Designing a nanobody against a bacterial acyltransferase

The target is a bacterial acyltransferase: MNSVTIESDILLAVFVHITDHSHEYRKVGLPIRIQSVFSKGPVVIKKGAWLAFGCHVLSGVTVGEYSVVAANSVVTKDVPPYSVVAGNPAHIVSAYDFEEKCWKRVEKSAKG

The starting nanobody, numbered sequentially along its chain: EVQLVESGGGLVQAGGSLRLSCVASGISIGSKYMAWYRQPPGNERDWVATIWGSSILYADSVKGRFTVSRDNAKNTLYLQMNSLEPEDTATYYCWDAIDNIWGQGTLVTVSS

All structures and binding effects here come from computation, and none has been measured.

Problem. How is the thermodynamic favourability of binding affected by giving the nanobody glycine in place of Tyr33, tyrosine in place of Leu57 and leucine in place of Ile98?

Solution. It is predicted to go down, so the starting sequence remains the working design. There, Tyr33 in CDR1 rests against the target's Pro80, Ile92 and Val106, Leu57 in CDR2 meets target Phe98, and Ile98 in CDR3 only grazes the surface. The candidate cannot be placed reliably. Removing a ring from a hydrophobic patch is a plausible cause, but the three swaps cannot be separated.

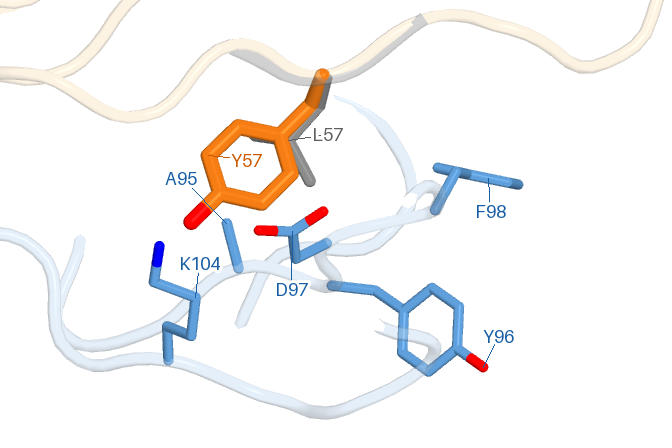
Tyrosine (orange) in place of Leu57 (gray), overlaid on the earlier pose, with target residues including Asp97 and Phe98 in blue. These views use one predicted model apiece and draw its polar contacts as dashes; the text counts only contacts that most of the models share.

Problem. Suppose we drop phenylalanine in place of Trp52 from the panel. Would we miss a better binder?

Solution. No, predicted binding declines. Trp52 in CDR2 lies against the target's Ala95 and Val106, and with phenylalanine no dependable arrangement emerges. Being aromatic seems insufficient here, perhaps because the site needs the breadth of tryptophan's double ring. Trp52 stays.

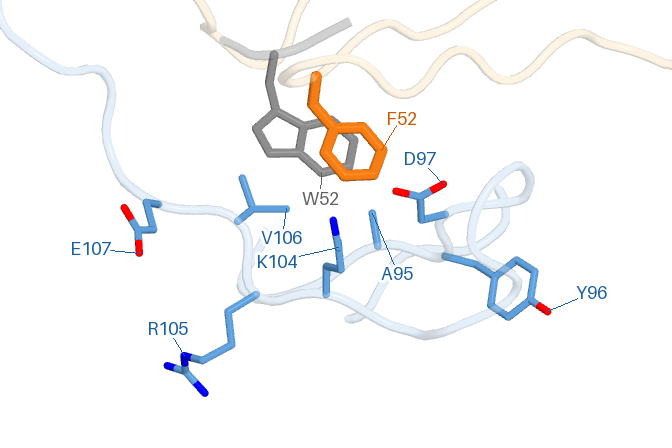
Phenylalanine in place of Trp52, near target Ala95, Lys104 and Val106.

Problem. Which direction does binding move with isoleucine in place of Leu57?

Solution. Upward, in the prediction, and this becomes the working design. Leucine touches target Phe98, while isoleucine reaches both Phe98 and Tyr82. Branching nearer the backbone may fit these rings better. The gain comes although binder Tyr33 loses contact with target Val106, and binder Ala97 loses a backbone hydrogen bond to target Lys77.

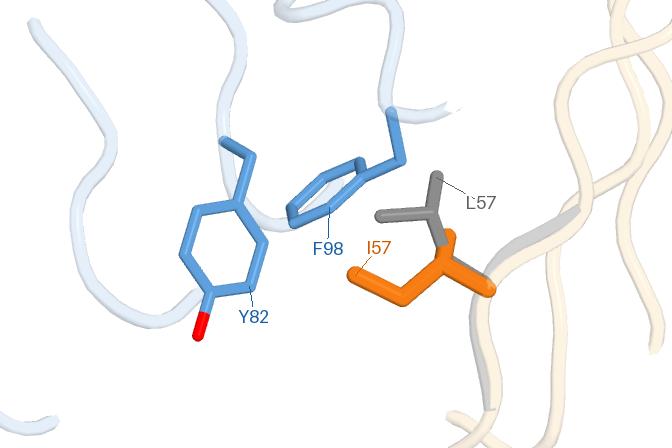
Isoleucine in place of Leu57 beside target Tyr82 and Phe98, with the old binder overlaid on the new pose.

Problem. Is the candidate with tyrosine in place of both Trp52 and Ser54 a stronger binder?

Solution. No, it is predicted to be far weaker, and neither swap is kept. Trp52 now spans the target's Ala95, Asp97, Lys104, Arg105 and Val106, while its loop neighbour Ser54 just brushes target Glu99. The candidate has no trustworthy placement. Losing tryptophan probably hurts again, though added bulk at 54 may contribute.

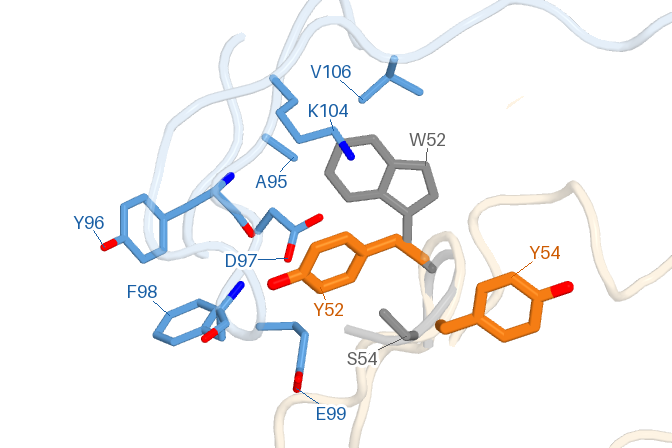
Tyrosines in place of Trp52 and Ser54, overlaid on the earlier pose near target Ala95, Glu99 and Val106.

Problem. What happens to the favourability of binding with aspartate in place of Ser28, arginine in place of Gly53 and aspartate in place of Asn100?

Solution. It is computed to rise, and all three join the working design. Gly53 in CDR2 has no lasting contact, whereas arginine forms salt bridges with the target's Asp97 and Glu100, despite lying against its positive Lys104. Binder position 28 stays unengaged, and Asp100 in CDR3 meets target Lys77 as asparagine does. Binder Ser54 and Ile98 also gain contact with target Glu99 and Val106, respectively. The new charge pairs are an appealing explanation, but no swap is tested alone.

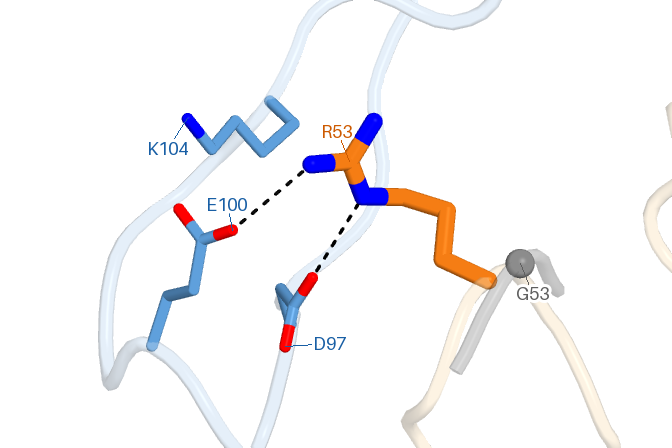
Arginine in place of Gly53, with target Asp97, Glu100 and Lys104.

Problem. Would passing over valine in place of both Ala97 and Ile98 mean missing a better binder?

Solution. Yes, modelled binding improves, and both CDR3 swaps are kept. Ala97 hardly reaches the target's Pro80 and Ile92, while valine settles against both, plausibly filling a hydrophobic gap. Val98 retains target Lys108 and Ser109 but gives up Val106, which binder Tyr33 regains. The pair succeeds even though binder Arg53 loses its bridge to target Glu100 and binder Ser54 eases off target Glu99.

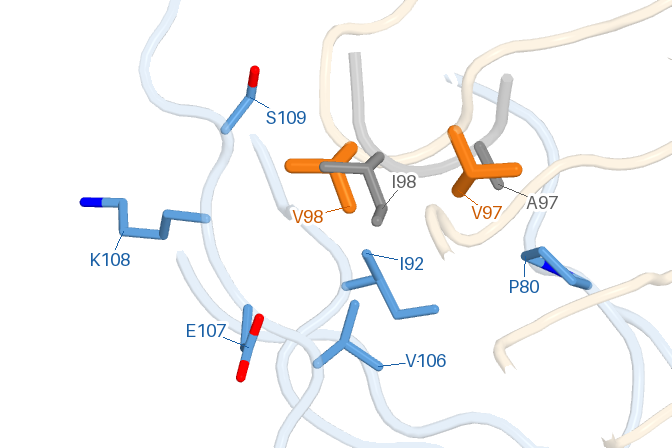
Valines in place of Ala97 and Ile98, near target Pro80, Ile92, Lys108 and Ser109.

Problem. Which way does binding go with tyrosine in place of Trp95?

Solution. Downward, by prediction, so Trp95 stays. This CDR3 tryptophan covers the target's Asp78 and Pro80, whereas tyrosine merely skims its Lys77. The smaller ring apparently cannot cover the same stretch of loop.

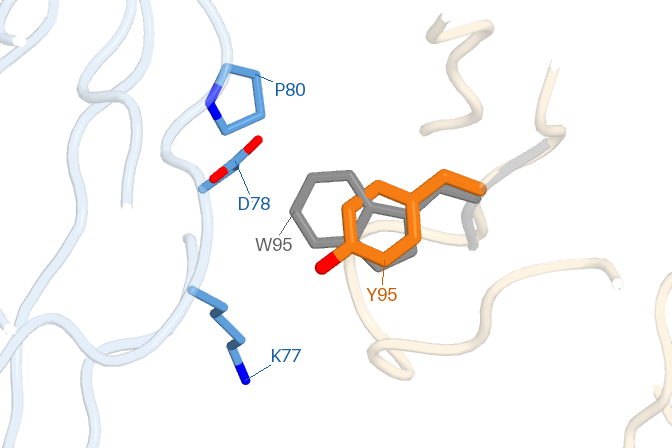
Tyrosine in place of Trp95, with target Lys77, Asp78 and Pro80.

Problem. Do valine in place of Ile57, isoleucine in place of Asp100 and leucine in place of Ile101 make a stronger binder?

Solution. No, a weaker one is predicted, and the working design stands. Valine still meets target Phe98, and binder position 101 has no regular partner either way. Asp100 by now forms a salt bridge with target Lys77, and isoleucine keeps the touch but loses the charge pairing. That is the likeliest cost, though it is not isolated.

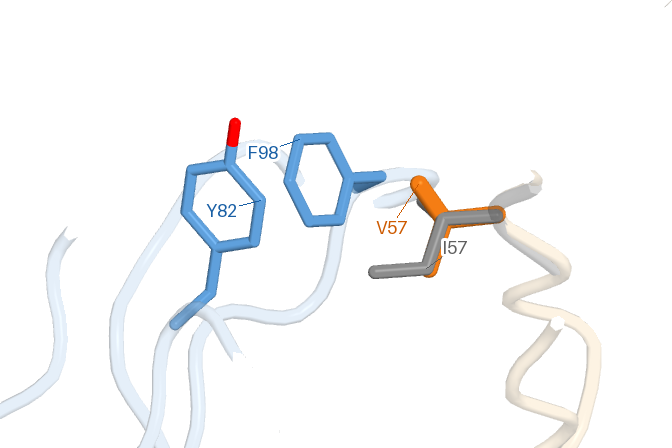
Valine in place of Ile57, beside target Tyr82 and Phe98.

Problem. How does the favourability of binding respond to tyrosine in place of Ile27, histidine in place of Trp52 and aspartate in place of Ile101?

Solution. It is computed to fall, so none is kept. Of tryptophan's five target partners, histidine retains only Val106. Asp101 in CDR3 gains a salt bridge with target Lys111, and position 27 in CDR1 remains unengaged. The new bridge seems unable to repay the lost ring surface.

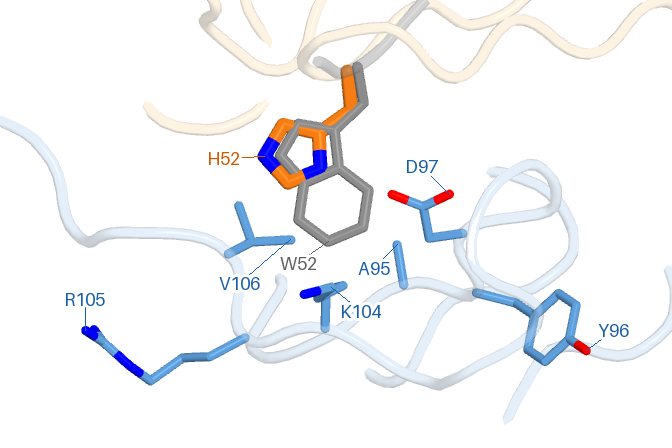
Histidine in place of Trp52, near target Ala95, Asp97, Arg105 and Val106.

Problem. If we leave out glycine in place of Ser55, do we overlook a better binder?

Solution. No, binding is expected to decline, and serine stays. Ser55 in CDR2 sits against target Asp97 and hydrogen bonds to the backbone of target Phe98. Glycine has no hydroxyl to offer, only grazes target Glu99, and may loosen the loop. Binder Ser54 gains a hydrogen bond to that glutamate, but framework Arg45 loses its salt bridge with target Asp78.

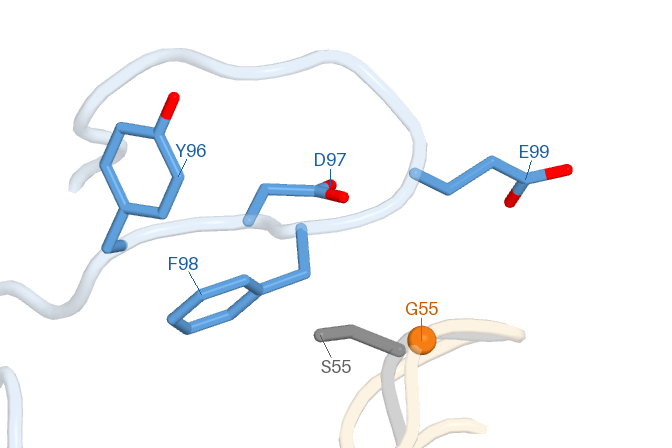
Glycine in place of Ser55, with target Asp97, Phe98 and Glu99.

Problem. Where does binding move with tyrosine in place of Lys32, arginine in place of Tyr33 and tyrosine in place of Arg53?

Solution. Steeply downward in the prediction, and all three are discarded. In the working design, Lys32 hydrogen bonds to target Ser109, Tyr33 covers the target's Pro80, Ile92, Ala95 and Val106, and Arg53 lies near target Lys104. The candidate's position is too uncertain to read contacts from. Putting a charge on the hydrophobic patch is one reasonable suspect.

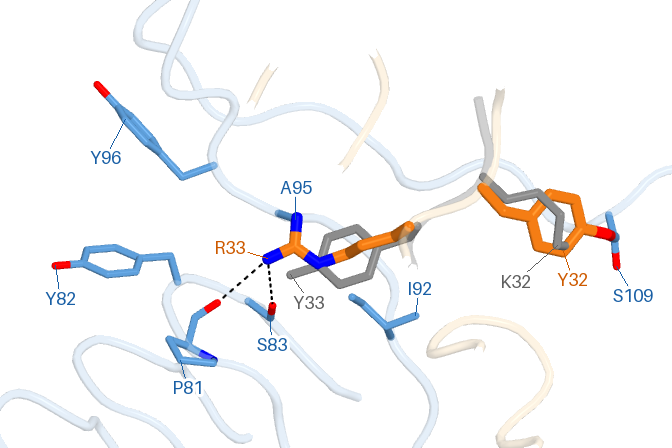
Arginine in place of Tyr33 and tyrosine in place of Lys32, near target Ile92, Ala95 and Ser109.

Problem. Is binding stronger with glutamate in place of Ser54 and valine in place of Ile57?

Solution. No, it is predicted to be about the same, so the working design is unchanged. Glutamate makes fuller contact with target Glu99 than serine does, though like charges may cancel any benefit. Valine keeps the contact with target Phe98. Unless the swaps offset each other, valine is tolerated, which suggests its earlier companions caused that candidate's decline.

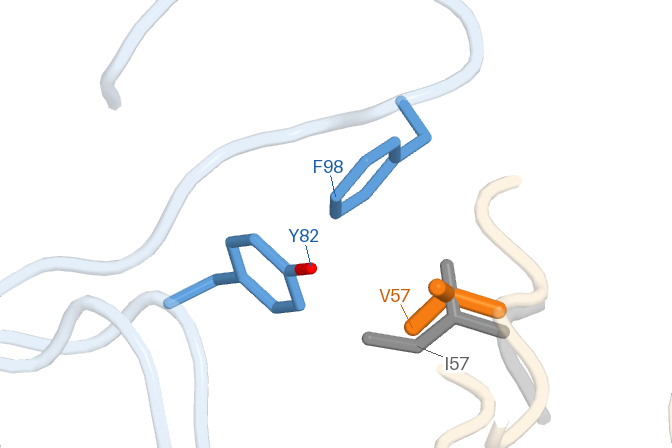
Valine in place of Ile57, with target Tyr82 and Phe98.

Problem. How is the favourability of binding affected by glutamate in place of Asp99?

Solution. As modelled, it is essentially unaffected, and aspartate stays. Asp99 in CDR3 hydrogen bonds to target Ser109, which the longer glutamate only brushes. Meanwhile binder Tyr37 gains contact with target Asp78, and binder Arg53 bridges to target Glu100 and leans on Lys104. These changes may balance out.

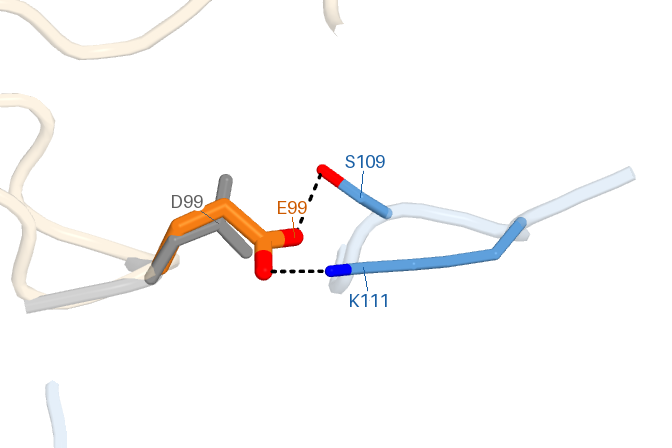
Glutamate in place of Asp99, near target Ser109 and Lys111.

Problem. Suppose we skip the candidate with alanine in place of Ile27, lysine in place of Ser55 and glutamate in place of Asp99. Is a better binder lost?

Solution. No, predicted binding weakens, and none is carried forward. Lysine forms a salt bridge with target Glu99 but gives up serine's hold on target Asp97 and the Phe98 backbone, and binder Trp52 also loses Asp97. Binder position 27 has no stable contact, and the swap at 99, which again loses its hydrogen bond, is about neutral alone. Suspicion therefore falls on replacing Ser55.

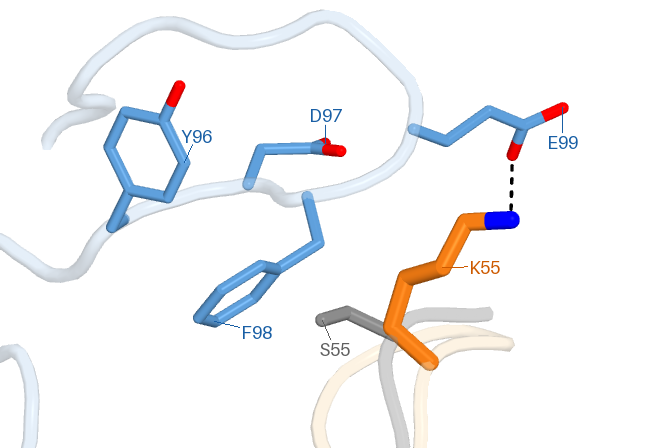
Lysine in place of Ser55, beside target Asp97, Phe98 and Glu99.

Problem. Which direction does binding take with threonine in place of Lys32?

Solution. Upward, by prediction, giving a new working design. Threonine gives up lysine's hydrogen bond to target Ser109 and scarcely touches it. Its CDR1 neighbours gain, however: Asp28 rests on target Ala110 with a hydrogen bond between their backbones, and Ser31 also bonds to that alanine's backbone. The shorter, branched side chain may let the loop settle closer.

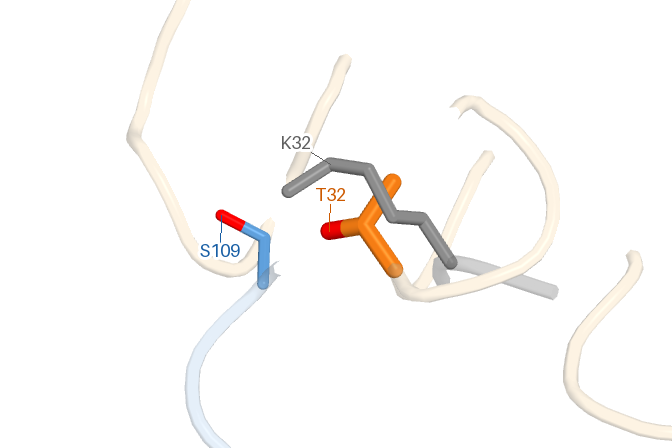
Threonine in place of Lys32, next to target Ser109.

Problem. Is the candidate with glutamate in place of Tyr33 a stronger binder?

Solution. No, it is predicted to be much weaker, so Tyr33 stays. The ring's close fit against the target's Pro80, Ile92, Ala95 and Val106 dwindles to glancing contacts, and binder Arg53 comes away from target Lys104. This single swap supports the idea that the patch wants a broad, uncharged surface, since a carboxylate is costly to take out of water.

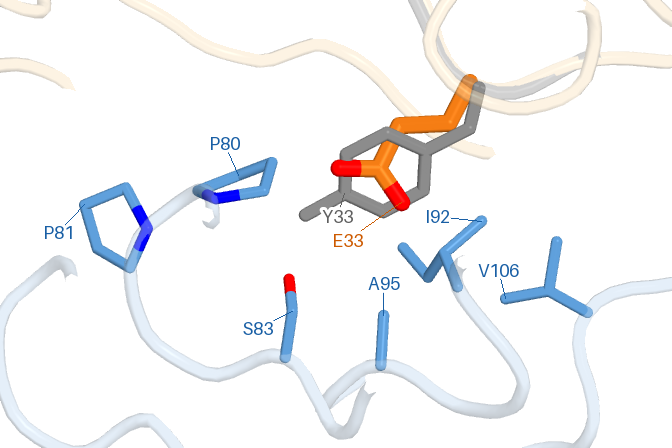
Glutamate in place of Tyr33, among target Pro80, Ile92, Ala95 and Val106.

Problem. What becomes of the favourability of binding with histidine in place of Gly26 and glutamate in place of Trp52?

Solution. It is computed to drop sharply, and neither is kept. Glutamate hardly reaches the surface tryptophan covers, and binder Arg53 loses its salt bridges with target Asp97 and Glu100. In CDR1, His26 turns a faint contact with target Gly112 into a backbone hydrogen bond, and other binder residues gain contacts with target Ser109 and Lys111. These additions apparently cannot make up for the disruption in CDR2.

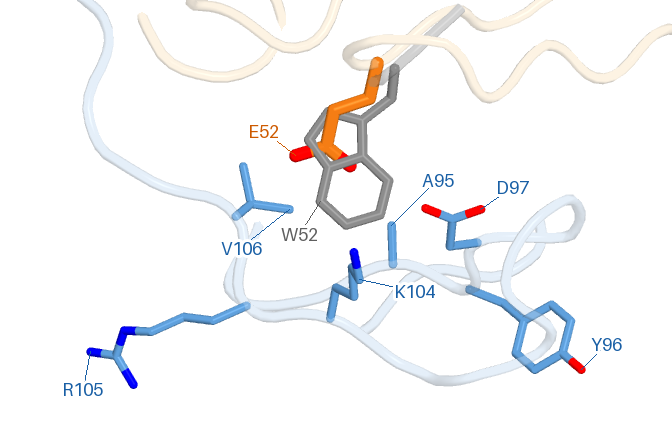
Glutamate in place of Trp52, near target Ala95, Asp97, Lys104 and Val106.

The best design overall is the one that gains Thr32, alongside Asp28, Arg53, Ile57, Val97, Val98 and Asp100. It is predicted to bind far better than the start, with a confidently modelled interface.

Its sequence is: EVQLVESGGGLVQAGGSLRLSCVASGIDIGSTYMAWYRQPPGNERDWVATIWRSSIIYADSVKGRFTVSRDNAKNTLYLQMNSLEPEDTATYYCWDVVDDIWGQGTLVTVSS

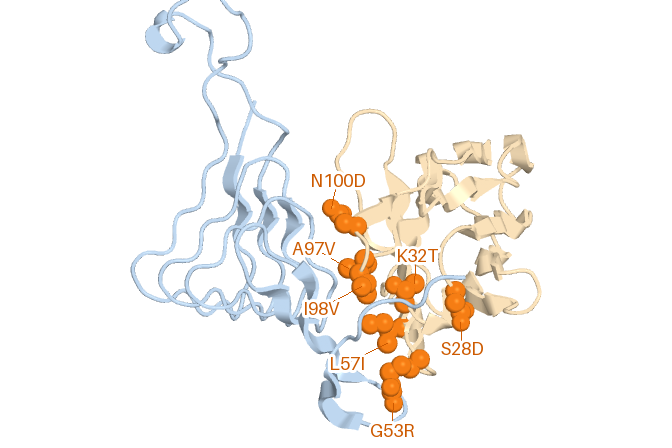
The final complex, with the target pale blue, the binder pale orange and side chains that differ from the start as orange spheres.

What, then, does this target want? The predictions favour large aromatic side chains at three binder positions: Tyr33 on the target's hydrophobic Pro80, Ile92, Ala95 and Val106, Trp52 across its strand residues Ala95, Asp97 and Lys104, and Trp95 on its Asp78 and Pro80. Branched hydrophobic residues fill in around them, with Ile57 against target Phe98 and Val97 against target Pro80 and Ile92.

Around that core, the favoured design pairs charges: binder Arg53 with target Asp97 and Glu100, binder Arg45 with target Asp78, and binder Asp100 with target Lys77. It also keeps small polar residues, with Ser55 bonding to the target's backbone and Thr32 apparently helping CDR1 reach target Ala110.

The predictions argue against shrinking either tryptophan, putting a charge at 33, or replacing Ser55 with glycine or lysine. They also discourage trading an established contact at 52 or 55 for a new salt bridge elsewhere.